User: What chemical problem does this site on the phage gp6-like head-tail connector protein pose for a minibinder?

Target: MLDQVKEFLDIKLEDTSKDIKLKIYISTAEKMIINYLNNDNIDSDYVEENFSEAVILMVSSAYEYQKANINRNVKSETQGDRSRTYIDGNTAFAITEDIKALLPAPYIKTFY

Starting binder: SARNEREVEATLAEMRQLAEILGTETSKGKLILNVAAALGDRWRTSGLTEEQDQRDFVDAIRPVLEIFRSMVARKLAQ

Co-folded model of the target and the binder:
Amino acid sequence: MLDQVKEFLDIKLEDTSKDIKLKIYISTAEKMIINYLNNDNIDSDYVEENFSEAVILMVSSAYEYQKANINRNVKSETQGDRSRTYIDGNTAFAITEDIKALLPAPYIKTFY
Amino acid sequence: SARNEREVEATLAEMRQLAEILGTETSKGKLILNVAAALGDRWRTSGLTEEQDQRDFVDAIRPVLEIFRSMVARKLAQ
Repeated sequence: MLDQVKEFLDIKLEDTSKDIKLKIYISTAEKMIINYLNNDNIDSDYVEENFSEAVILMVSSAYEYQKANINRNVKSETQGDRSRTYIDGNTAFAITEDIKALLPAPYIKTFY
Repeated sequence: SARNEREVEATLAEMRQLAEILGTETSKGKLILNVAAALGDRWRTSGLTEEQDQRDFVDAIRPVLEIFRSMVARKLAQ
């Protein structure tokens, strides 16, 4: 899973400087997908085998969130520049409609 | 370092507190507890001794905590 994520992010496989962060993001995304699907038969191995694209996209979102926060600290903006798109914490790891399209429907009866 | 360990432990403790607020039997409470447990296990088993590796870990778990804070904030606003 880690190598697939690194290839998507254009990180060389021999560059291990992000491995700790990416492993954390992968684990978090997998557990969020498991929670969304609400199916006791689905575990992290199942998600990695069957829904790897969803994991990659969620990890990529979180990775870009961290970069945006670092850039905000370096770049000061006036209040007049309000047309910019900002990444906030609510969008990191979000199961968006695009990601839901890659997943089966959650188990309805055990959803509650 | 002791500082980094304290920051990790504080972050995981806050996640557990957020799960208690949502209810540990609820779907979202269980999610938060499962993530916090996995992160704690990874911290303990990874053998991170280098300062930069430990800082990378601390920085990586912060966005996870922010998501969980937002979940709790929305519930409390209802």

Model: The site spans helices and a loop, with nonpolar side chains interspersed among lysines and polar groups. A binder must cover the greasy surface without stripping water from polar atoms that find no new partner. All structures and outcomes here are model predictions, so experiments could show something different.

User: The first trial is A60I in binder helix 3, where alanine rests against target K21 and I24. Is the variant tighter or looser?

Model: Far looser, by prediction. No reliable bound arrangement emerges. The helix probably sits too close to the target here to admit a branched side chain. The start remains the running best.

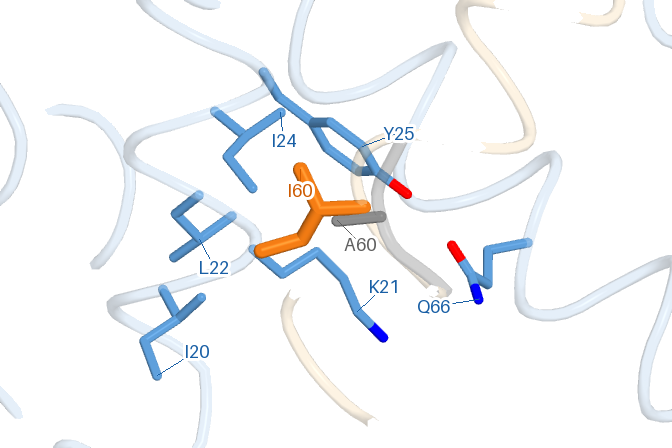
A60I laid onto the earlier pose near target K21, I24 and Y25, with the old side chain gray, the new one orange and target residues blue. Dashes in these pictures mark polar contacts in a single prediction; the text follows the consensus of the predictions, so the two can differ.

User: V35, in binder helix 2, touches target K31. Which way would binding move with V35F?

Model: Sharply downward, in the model. The binder has no convincing placement, perhaps because a wholly nonpolar ring fits poorly beside target S27 and T28. Valine stays.

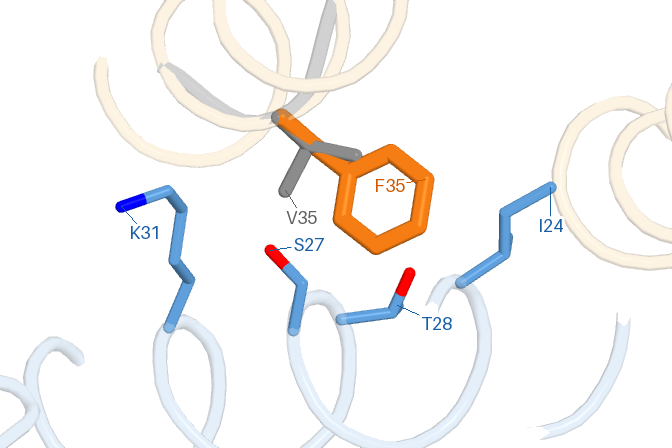
V35F overlaid on the earlier pose beside target I24, S27, T28 and K31.

User: Does V35Y, replacing that same valine against target K31, bind more tightly than the running best?

Model: No, predicted binding is essentially unchanged. Tyrosine lies against target S27, T28 and K31 and hydrogen-bonds to the first two, so size alone cannot explain the phenylalanine result. Those gains may be cancelled elsewhere: binder S27 loses its hydrogen bond to target N35, and binder L31 leaves target K31 and M32. The mutation is not kept.

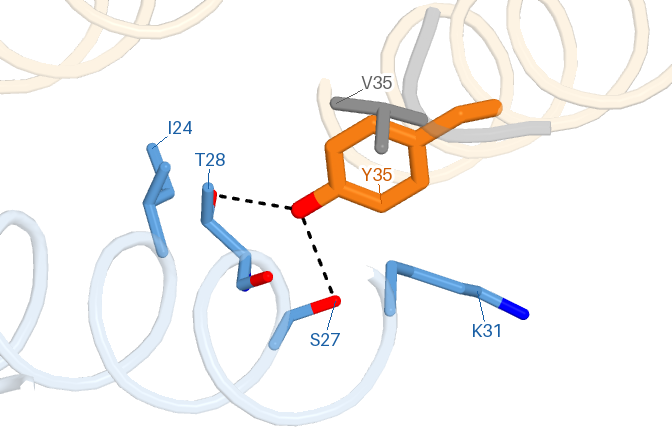
V35Y with target I24, S27, T28 and K31.

User: D56 in binder helix 3 only grazes target S17 and I20. Is D56Y predicted to be an improvement?

Model: No, a large step backward, so aspartate stays. The modelled complex is too uncertain to give contacts, though the ring may crowd the target near S17 and K21.

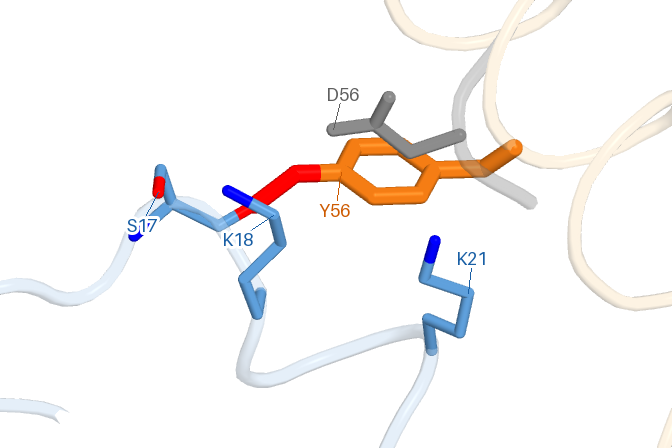
D56Y near target S17, K18 and K21.

User: The backbone of D59, in binder helix 3, hydrogen-bonds to target Q66. With D59E, is binding predicted to drop?

Model: No, it is predicted to stay level. Glutamate merely brushes Q66, while binder R42 gains a hydrogen bond to target S27. One bond may offset the other, and the running best stands.

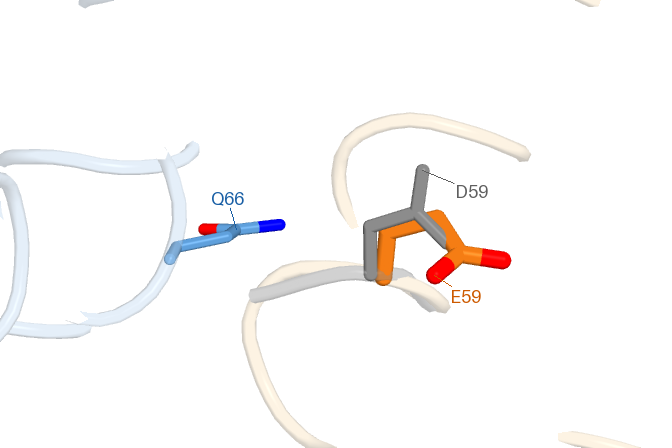
D59E beside target Q66.

User: R42 in binder helix 2 skims target K23, I24 and S27. Is R42G tighter or looser?

Model: Neither, as computed affinity roughly matches the running best. Glycine makes no lasting contact, and binder S70 loses its hydrogen bond to target N90. The arginine apparently contributes little, but it stays.

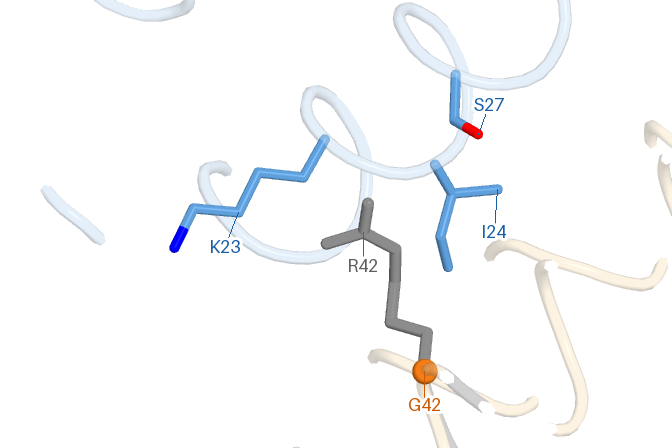
R42G with target K23, I24 and S27.

User: If the running best acquires A60L, at the alanine against target K21 and I24, where does binding go?

Model: Steeply downward, the prediction says, with no dependable docking. Leucine branches farther from the backbone than isoleucine yet also fares badly, suggesting a simple lack of room. Alanine is retained.

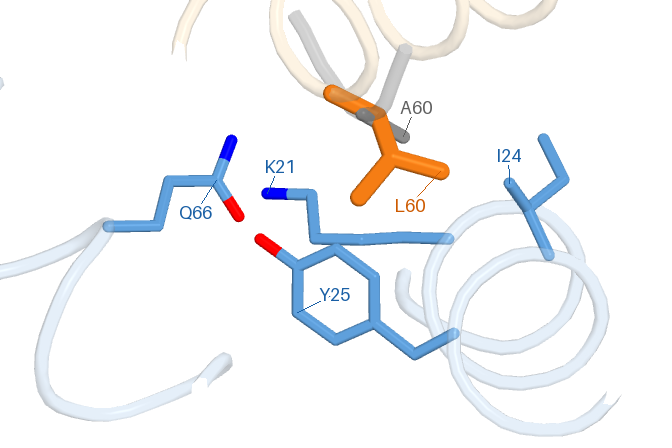
A60L near target K21, I24, Y25 and Q66.

User: L39 in binder helix 2 leans on target I24. Does L39H bind more tightly?

Model: No, predicted binding is much weaker, and leucine stays. The binder's position becomes uncertain. A flat, polar histidine is probably a poor partner for the hydrocarbon side chain of I24.

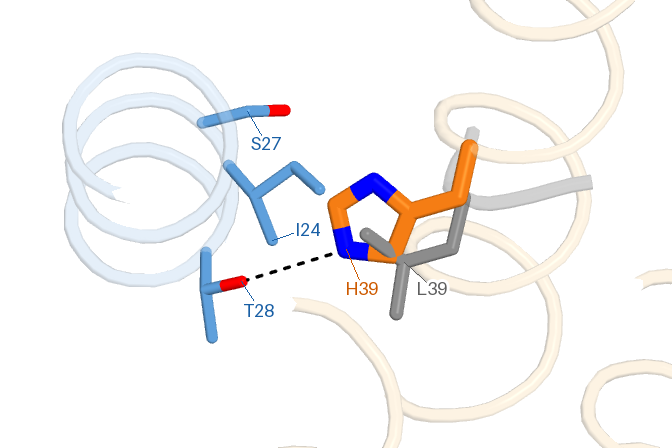
L39H beside target I24, S27 and T28.

User: R42L replaces the arginine that lightly touches target K23, I24 and S27. Is an improvement predicted?

Model: Yes, an improvement, and it becomes the running best. Leucine settles against target K23 and I24, probably covering the isoleucine and the lysine's hydrocarbon stem. Binder V35 takes over contact with target T28 from binder V64, and binder S70 loses its bond to target N90.

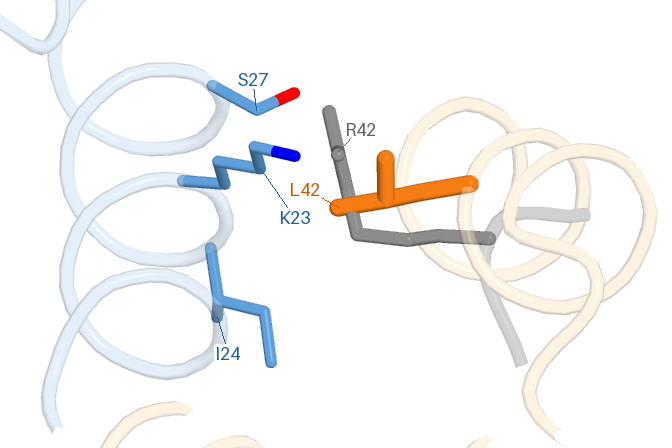
R42L with target K23, I24 and S27.

User: E66 in binder helix 3 has no persistent target contact. Assuming E66D, is binding expected to drop?

Model: No, it is expected to hold steady. Aspartate also stays clear of the target, which likely explains the tolerance. Binder V64 regains target T28 without evident benefit, and the mutation is left out.

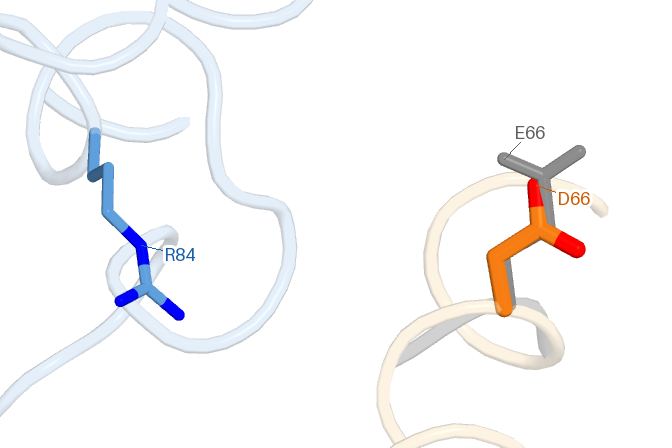
E66D with target R84.

User: L31 in binder helix 2 nestles against target K31, M32 and N35. Is L31K tighter or looser?

Model: Much looser in the prediction, with no well-defined complex. The mutation probably sacrifices nonpolar packing while putting a positive charge beside the target's own lysine. Leucine remains.

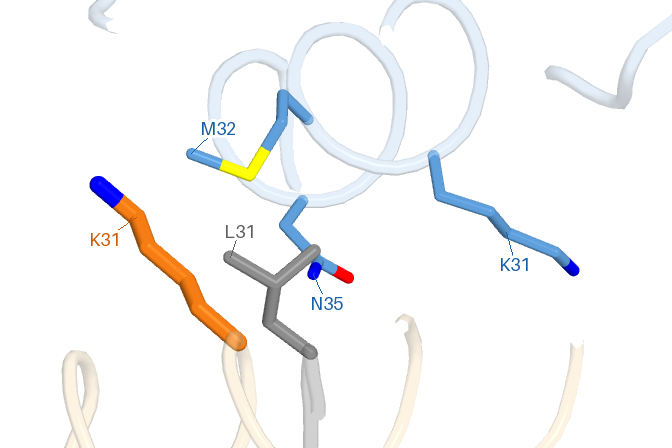
L31K near target K31, M32 and N35.

User: I67 in binder helix 3 contacts A92 and F93 in the target loop. Which direction would I67F move binding?

Model: Upward, by prediction, so it joins R42L in the running best. The ring keeps those partners and adds target M32, N90 and A94, plausibly bridging helix and loop. Binder V64 also picks up target T28 and F93, and the backbone of binder S27 hydrogen-bonds to target N35.

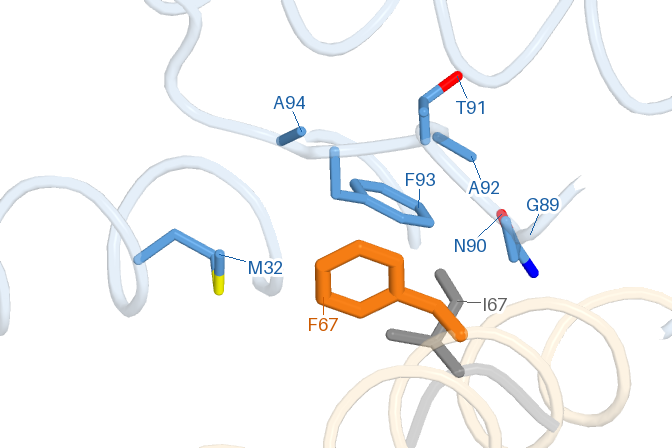
I67F with target M32, N90, A92, F93 and A94.

User: Binder L42 now rests on target K23 and I24. Does L42E bind more tightly than the running best?

Model: No, modelled binding is weaker, and leucine is kept. Glutamate holds no stable contact despite the nearby lysine, and binder F68 loses touch with target M32. Nonpolar coverage seems worth more here than an opposite charge.

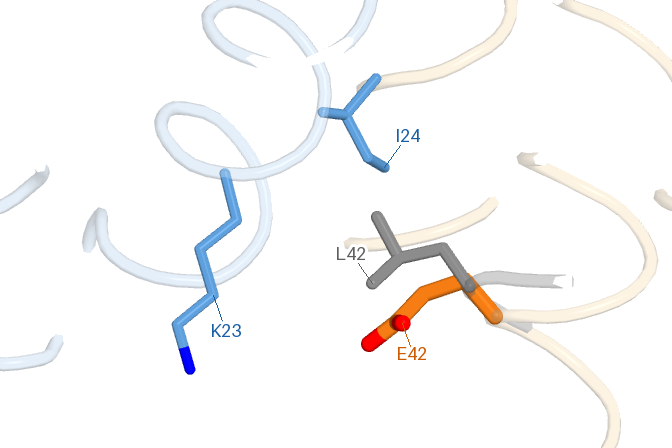
L42E beside target K23 and I24.

User: P63 in binder helix 3 touches target Q66. Is P63F predicted to improve on the running best?

Model: Yes, and it is carried forward. Phenylalanine meets target Y25, A62, Y65, Q66, A92 and F93, likely filling an aromatic-lined hollow that proline cannot reach into. Binder F67 adds target T91. Binder F68 leaves target M32 here too, so that contact appears dispensable.

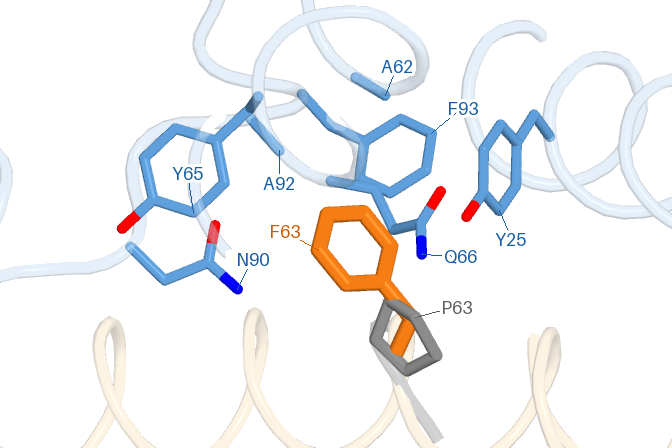
P63F among target Y25, A62, Y65, Q66, A92 and F93.

User: A37 in binder helix 2 makes no regular contact with the target. Is binding predicted to drop with A37K?

Model: No, it is predicted to stay level. Lysine finds no partner either, presumably because the position lies outside the interface. The running best is unchanged.

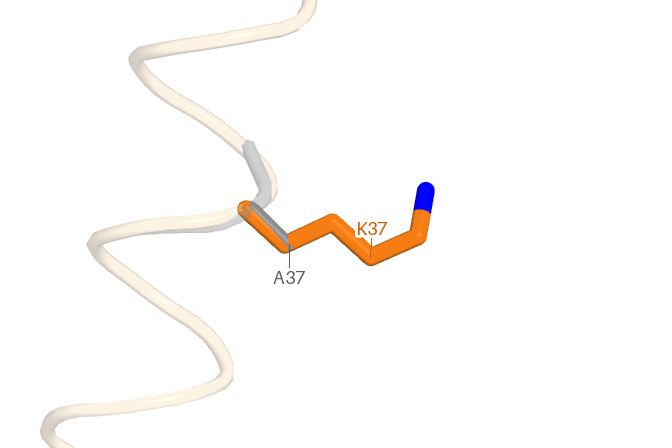
A37K, with no target residue close enough to draw.

User: F63W replaces the binder ring lying among target Y25, A62, Y65, Q66, A92 and F93. Tighter or looser?

Model: Looser, as modelled, so phenylalanine stays. Tryptophan keeps target Y65 and Q66 and reaches N69, but gives up the other partners, while binder F67 loses target T91. The larger ring probably cannot seat in the same hollow.

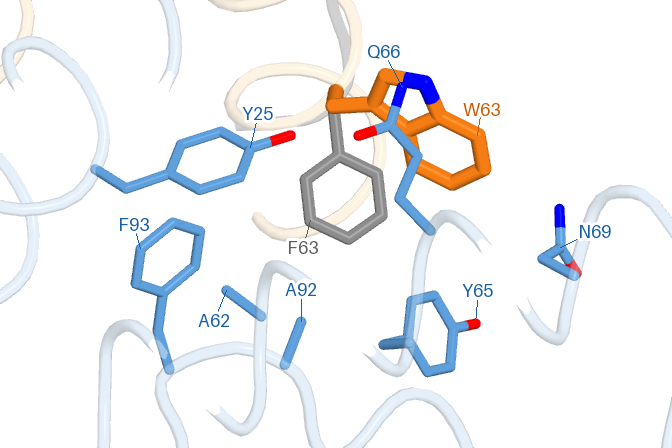
F63W with target Y25, A62, Y65, Q66, N69, A92 and F93.

User: Which design ranks best overall?

Model: The R42L/P63F/I67F variant, predicted to bind far better than the start and with a confidently modelled interface.

Its sequence: SARNEREVEATLAEMRQLAEILGTETSKGKLILNVAAALGDLWRTSGLTEEQDQRDFVDAIRFVLEFFRSMVARKLAQ

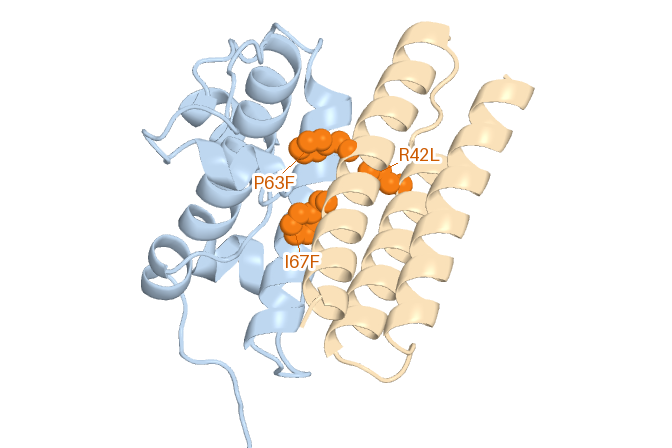
The whole final complex, with the target pale blue, the binder pale orange and the R42L/P63F/I67F side chains as orange spheres.

User: What does this target want from a binder?

Model: The predictions favor nonpolar side chains of well-matched size along binder helices 2 and 3. Binder L39, L42, F57 and I61 gather around target I24, with binder L48, D53, D56 and F57 against target I20. Phenylalanine suits binder position 63, among target Y25, Y65 and F93, and position 67, between target M32 and the loop. Binder L31, V35 and V64 cover the target helix from T28 to N35. Polar residues line the edges, where binder S27 hydrogen-bonds to target N35, and binder S70 and R74 to the backbone of target N90. No trial isolates those bonds or mutates binder positions 48, 53, 57, 61 or 64, so their roles rest on modelled contacts alone.

On the binder, the predictions favor keeping alanine at 60 and avoiding lysine at 31, phenylalanine at 35, histidine at 39, glutamate at 42, tyrosine at 56 and tryptophan at 63. The substitutions tried at 37, 59 and 66 make little difference, and added hydrogen bonds, as with tyrosine at 35, may bring no gain when other contacts are lost.